# Mutating a minibinder against a cupin domain-containing protein

The target is a cupin domain-containing protein from Pseudomonadota.

Target sequence: MFKQHMLSRLVWPGAAVLGALTFAAQPALAGECPADKIKPNAQQMVDYKPVGVTDVTLGAIDLGKQPAHIEGRELRFRKLTIAPGGIVPWHSHDDRPALIFVQQGEIVEYASNCVDPIVHKAGDIRPEVYGTSHWWKNLGRETVILYVGDVRKDPNDHHM

Starting binder: GSFDFSANLVEELTKEFKNEENRQMIEGLALMAQSILQKGNEEQLEMMIEFLRLFEEVEDDPKVKKAIRRMREMLEEALRRKRAAKQ

In silico complex, binder last:
Amino acid sequence: MFKQHMLSRLVWPGAAVLGALTFAAQPALAGECPADKIKPNAQQMVDYKPVGVTDVTLGAIDLGKQPAHIEGRELRFRKLTIAPGGIVPWHSHDDRPALIFVQQGEIVEYASNCVDPIVHKAGDIRPEVYGTSHWWKNLGRETVILYVGDVRKDPNDHHM
Amino acid sequence: GSFDFSANLVEELTKEFKNEENRQMIEGLALMAQSILQKGNEEQLEMMIEFLRLFEEVEDDPKVKKAIRRMREMLEEALRRKRAAKQ
Repeated sequence: MFKQHMLSRLVWPGAAVLGALTFAAQPALAGECPADKIKPNAQQMVDYKPVGVTDVTLGAIDLGKQPAHIEGRELRFRKLTIAPGGIVPWHSHDDRPALIFVQQGEIVEYASNCVDPIVHKAGDIRPEVYGTSHWWKNLGRETVILYVGDVRKDPNDHHM
Repeated sequence: GSFDFSANLVEELTKEFKNEENRQMIEGLALMAQSILQKGNEEQLEMMIEFLRLFEEVEDDPKVKKAIRRMREMLEEALRRKRAAKQ
């Protein structure tokens, strides 16, 4: 169920509004890390536990048994739900490339290679490749729904 | 342009599936496709088309395969229209 709440951007004309845009602690651009904020080891692993998260595999395909013959790899399609205040714990995509689609809500990513938090909104698609480790938090008031496509090697990988 | 019936896409694609696993998979894919049809930029359309092509190519269930193909074809048409509007 789609809910586009608070997406209206209230832009006030006038010089006073320009002054407010000079705050130094602005968050990262929506959907990606700005180039000048990319830094190796910018954020360290945190040992948070999952909070308010469900993770359901909707489909999985053994790629070794398909014409592509990618042995030892499985293609998954997953649905995650993250309640308000929910936490997706730290995890790595070094051996598990993924595409994450935000279906509902807004969620904040804290990535190893970005100095600022990254806000993802409904409709955003986030590729996750080698060198990305991160955790996510739902700072909003709506349940966040993510659809995730990934390719994994280890069938016992229960990390997000 | 013509009316876009994508608002009912999830219901249309899921109503024929009695198998709950297939229904939930198609529902998720249809929700993604519907959002991208409504709001997607060219890059998002291209990404979803490629994702659906991979699932379509490896899917053995012909009913599931046909539902995925329909979604991919709708996205491909939307991409063509978006590209033509830039000319």

All structures and binding outcomes here are computed predictions, not measurements.

## L29Y

With L29Y, the binder's predicted affinity is lower than that of the parent sequence, the best design so far. L29, on the binder's helix 2, packs against target F77. With tyrosine the model cannot place the binder confidently, perhaps because the bulkier, more polar ring fits poorly there.

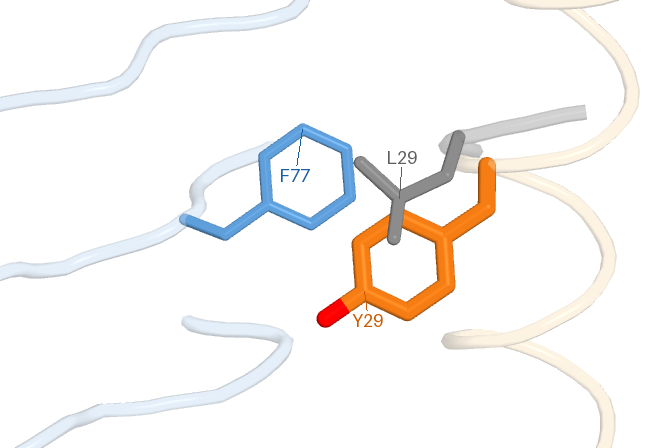
L29Y near target F77, with the old side chain gray, the new one orange and the target's residues blue. In every panel, a dashed line is a polar contact in that particular model; some don't hold up in repeat predictions, and the text doesn't count them.

## G28A

The change to G28A loosens the binder's predicted hold. G28, also on helix 2, only grazes target F77 and Y147, and alanine leaves the binding mode uncertain. The helix may lie too close to those rings to admit even a methyl group.

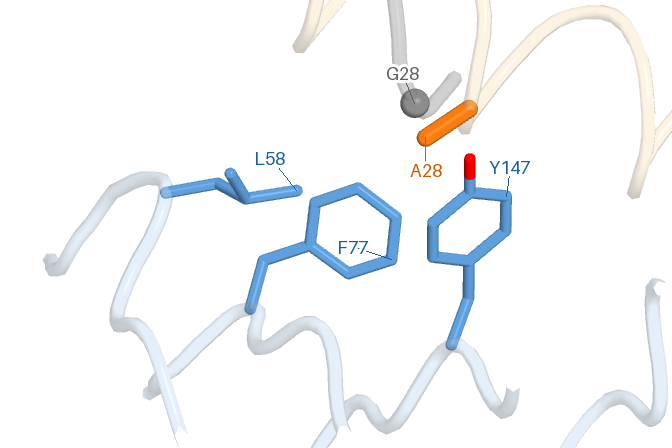
G28A with target L58, F77 and Y147.

## F51Y

For F51Y, the computed verdict is much stronger binding. On helix 3, F51 rests against target F77 and G149. Tyrosine keeps that packing, adds target L75 and hydrogen-bonds to the backbone of target R76, presumably anchoring the ring through its hydroxyl.

Elsewhere, binder M32 reaches target L99, binder M47 reaches target P127, and binder Q44 bonds to the target's I125 backbone, although binder F55 leaves F77. This candidate becomes the parent sequence.

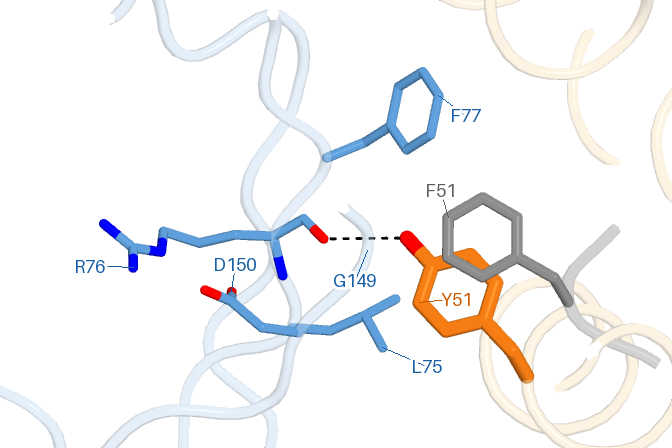
F51Y with target L75, R76, F77, G149 and D150.

## E59Q

Given E59Q, the binder is expected to bind far worse. E59, in a binder loop, lies against target I61, whereas glutamine finds no lasting partner. Binder M32 also loses target F77, and binder V58 loses target L63. No salt bridge is broken, so the contacts do not readily explain why this charge should matter so much.

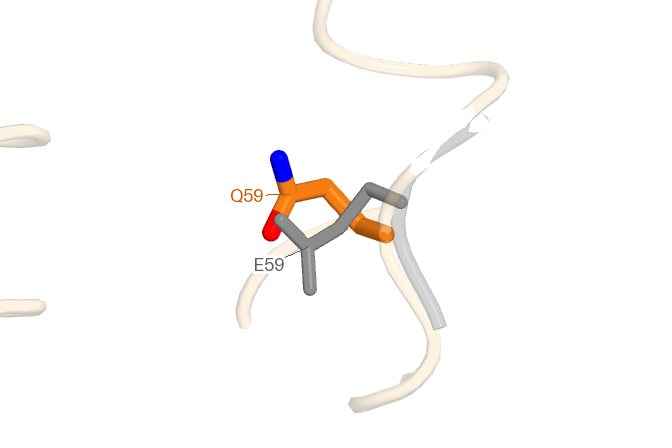
E59Q with the old binder laid onto the new pose and no target residue near enough to draw.

## Q24E and K39R

With Q24E and K39R together, the model expects improved binding. On helix 2, Q24 merely brushes target L58, while glutamate packs against it and forms a salt bridge with target K79. At binder loop position 39, lysine and arginine both rest on target G123. The salt bridge is a plausible contributor, but the mutations' effects cannot be separated. Both enter the parent sequence.

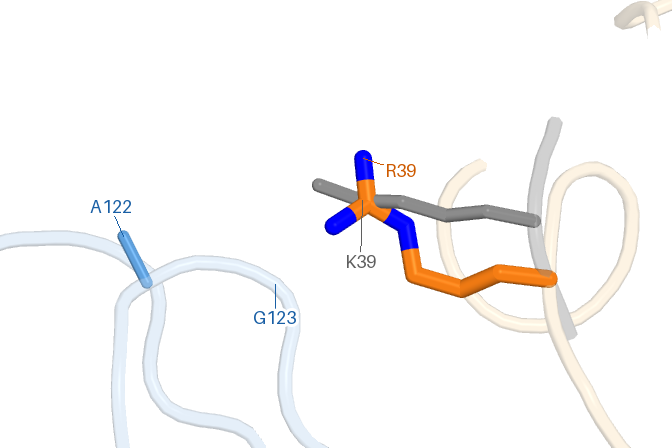
K39R with target A122 and G123.

## E57L

As a result of E57L, predicted affinity increases. E57 on helix 3 touches target A68, and leucine covers both A68 and P67. These small, nonpolar loop residues probably suit a hydrocarbon neighbor better than a carboxylate. Binder D60 also gains a salt bridge with target K65. The mutation is carried forward.

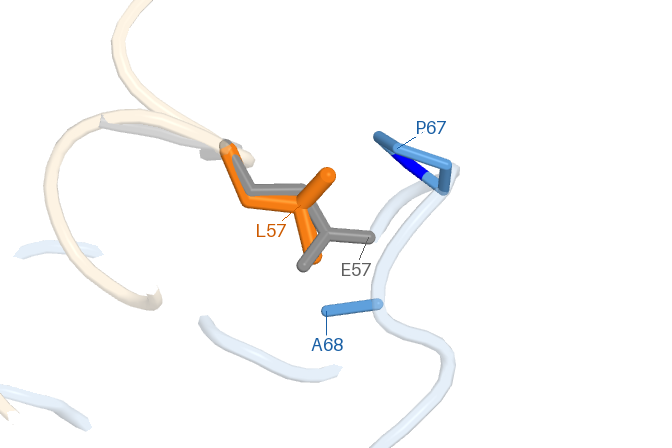
E57L with target P67 and A68, the old binder laid onto the new pose.

## F55M

The F55M candidate appears, in the model, to have far lower affinity than the parent sequence. On helix 3, F55 spans target I61 and L75, but methionine keeps only L75. Binder L57 slips off target P67, and the salt bridge from binder D60 to target K65 disappears. The broad, rigid ring may be what steadies this end of the helix against the target's loop.

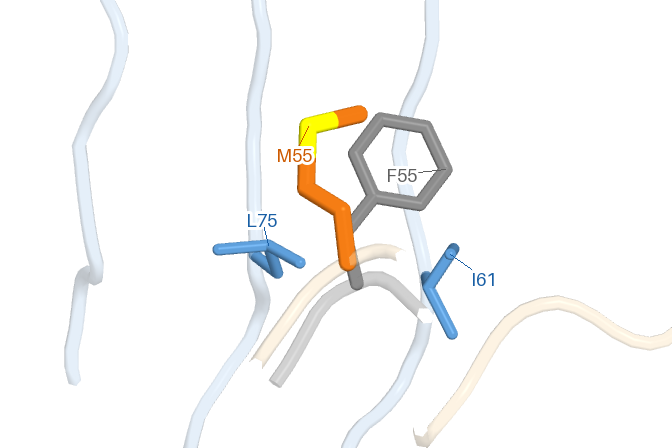
F55M with target I61 and L75.

## L29K

Changing to L29K makes the modelled hold much looser. Lysine still packs on target F77, but the binder shifts. Its M32 leaves target L99, and its S35 and R39 lose target G123, with S35 bonding to target Q103 instead. Taken with L29Y, this suggests that the position prefers a compact, wholly nonpolar side chain.

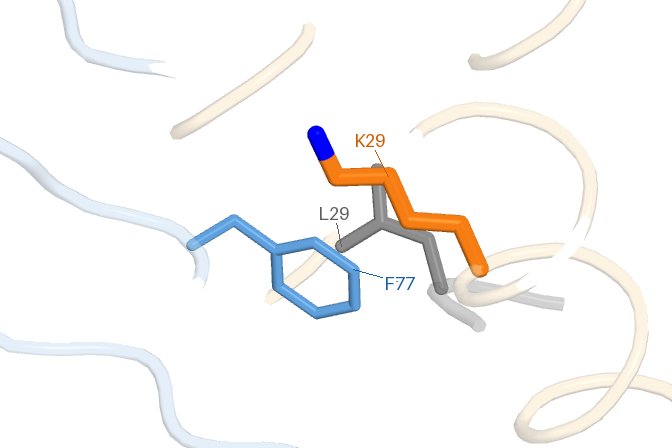
L29K with target F77.

## R39G and E50R

For R39G with E50R, the prediction is sharply weakened binding. In the parent sequence, binder R39 now hydrogen-bonds to the target's A122 backbone as well as packing on G123, while E50 on helix 3 has no stable partner. The candidate has no reliable placement. Removing the arginine is an obvious suspect, but the charge reversal could also contribute.

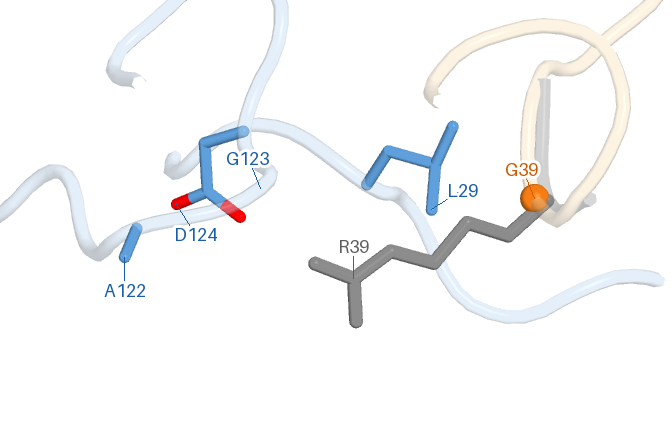
R39G with target L29, A122, G123 and D124, the variant laid onto the earlier design's pose.

## R39Q

If the binder receives R39Q, it is predicted to bind much worse. Glutamine loses the bond to target A122 and hardly reaches G123. Farther away, binder L57 and D60 let go of the target's loop at K65, P67 and A68. This mutation isolates position 39, and suggests that arginine's reach and charged, hydrogen-bonding tip help seat the binder.

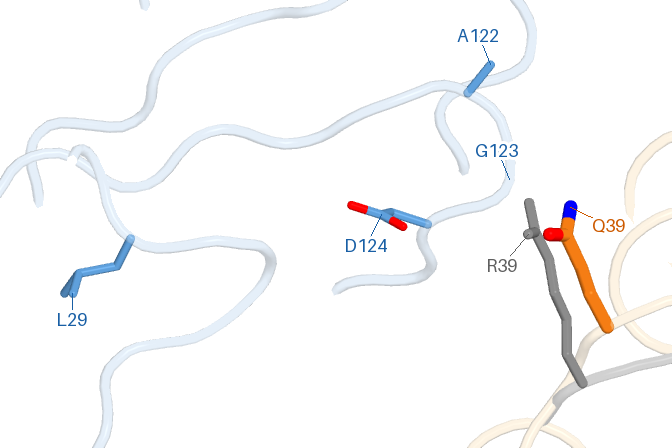
R39Q with target L29, A122, G123 and D124.

## E43I and M47K

Given E43I and M47K, the model expects greatly diminished binding. Both sit on helix 3, where E43 touches target P127 and M47 packs on target L99 and P127. Isoleucine makes no persistent contact, while lysine moves to target I125 and forms a salt bridge with target E32. The binder shifts, and its E24 loses target K79. A charge may be unwelcome in methionine's nonpolar site, though either mutation could be responsible.

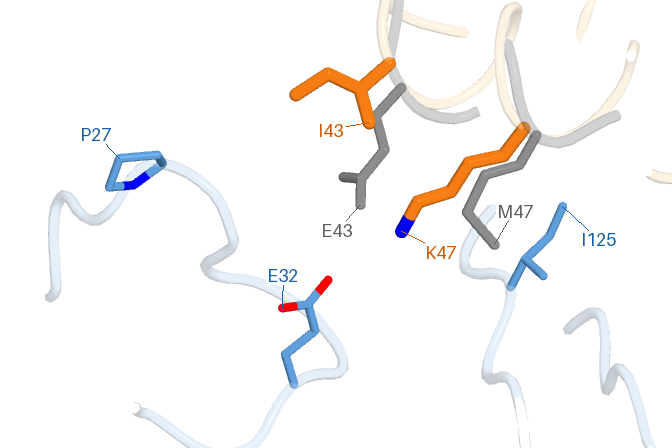
M47K and E43I with target P27, E32 and I125, the old binder laid onto the new pose.

## L31P

With L31P, computed affinity falls steeply. Binder L31 only skims target F101, Q103 and Y147, yet proline leaves the model without a convincing complex. Proline lacks the amide hydrogen needed within a helix, so the likely cause is distortion of helix 2.

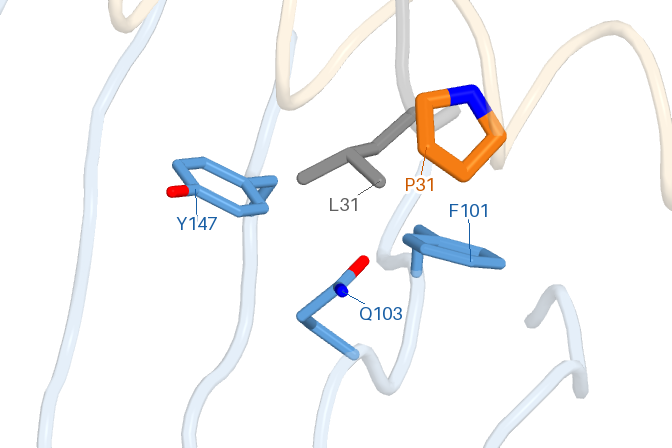
L31P with target F101, Q103 and Y147.

## G28L

The G28L candidate's predicted affinity is far below that of the parent sequence. Where binder G28 sits lightly against target F77 and Y147, leucine, like alanine, yields no dependable binding mode. Both results point to a lack of room for a side chain.

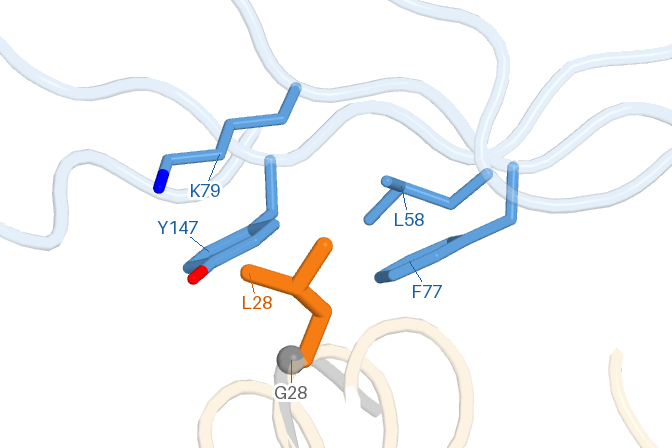
G28L with target L58, F77, K79 and Y147, the variant laid onto the earlier design's pose.

## E24Y and V58A

The change to E24Y and V58A greatly loosens the predicted grip. Tyrosine on helix 2 gives up the salt bridge to target K79 and scarcely meets target L58. On helix 3, V58 packs against target I61 and L63 and makes a backbone hydrogen bond to target K65, whereas alanine retains only I61. Either loss could account for the result.

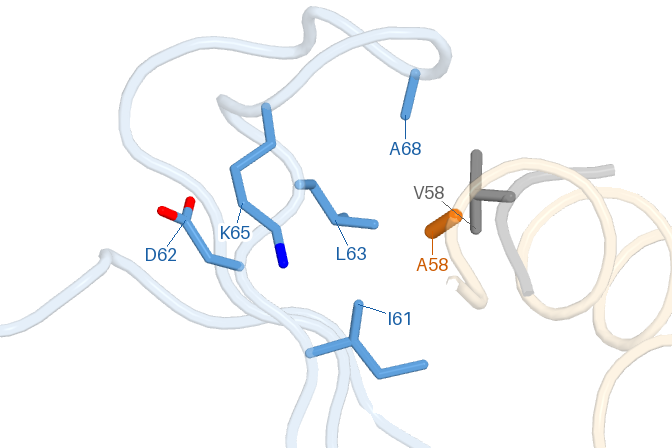
V58A with target I61, D62, L63, K65 and A68.

## Y51F

For the reversion Y51F, the computed verdict is much weaker binding. Phenylalanine packs on target F77, L99 and G149, but loses L75 and the bond to the R76 backbone. The binder shifts, and its S35 and R39 leave target G123. The swap has now had a large effect in both directions, supporting the hydroxyl as an anchor.

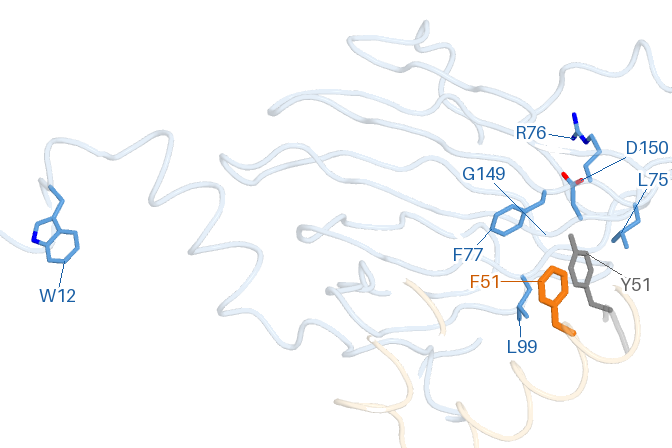
Y51F with target L75, R76, F77, L99, G149 and D150.

## M25R

A binder carrying M25R is expected to bind far worse. M25 on helix 2 lies across target L58 and F77, and with arginine the model settles on no clear placement. This nonpolar patch probably accommodates a charged group poorly.

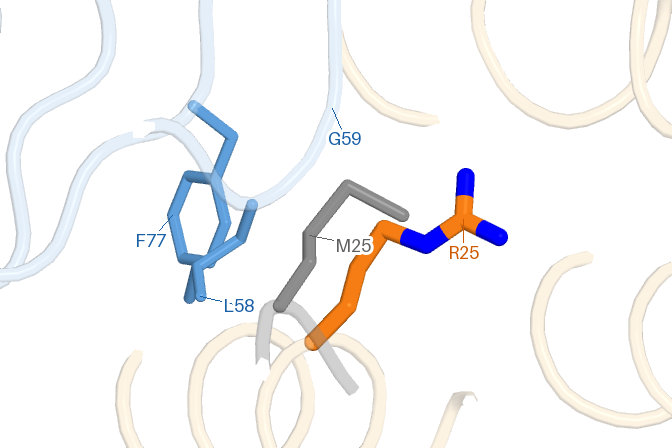
M25R with target L58, G59 and F77.

## The final design

The best design carries Q24E, K39R, F51Y and E57L. Its interface is confidently modelled, and it is predicted to bind far better than the starting binder.

Final sequence: GSFDFSANLVEELTKEFKNEENREMIEGLALMAQSILQRGNEEQLEMMIEYLRLFELVEDDPKVKKAIRRMREMLEEALRRKRAAKQ

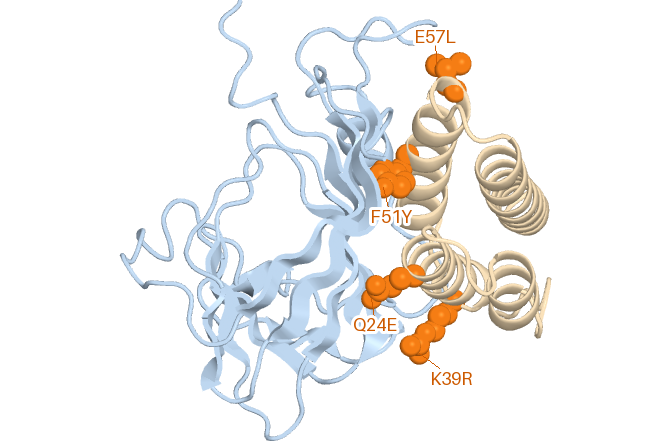
The final complex, with the target pale blue, the binder pale orange and the side chains that differ from the start as orange spheres.

## What this target wants

The predictions favor nonpolar packing across the target's strands. Binder M25, L29 and M32 cover target F77 and nearby L58, L99 and F101, while binder M47 meets target L99 and P127. Binder position 51 favors tyrosine, which both packs and bonds to the target's R76 backbone. Position 55 favors an aromatic ring against target I61 and L75.

At the edges, the model prefers arginine at binder position 39, by target A122 and G123, and leucine at 57, against target P67 and A68. Binder E59 is worth keeping, although the reason is unclear. So are E24, paired with target K79, and V58, beside target I61 and L63, though these were only changed alongside other residues.

On the binder, the predictions argue against a side chain at 28, proline at 31, positive charge at 25 or 29, tyrosine at 29, and losing the hydroxyl at 51.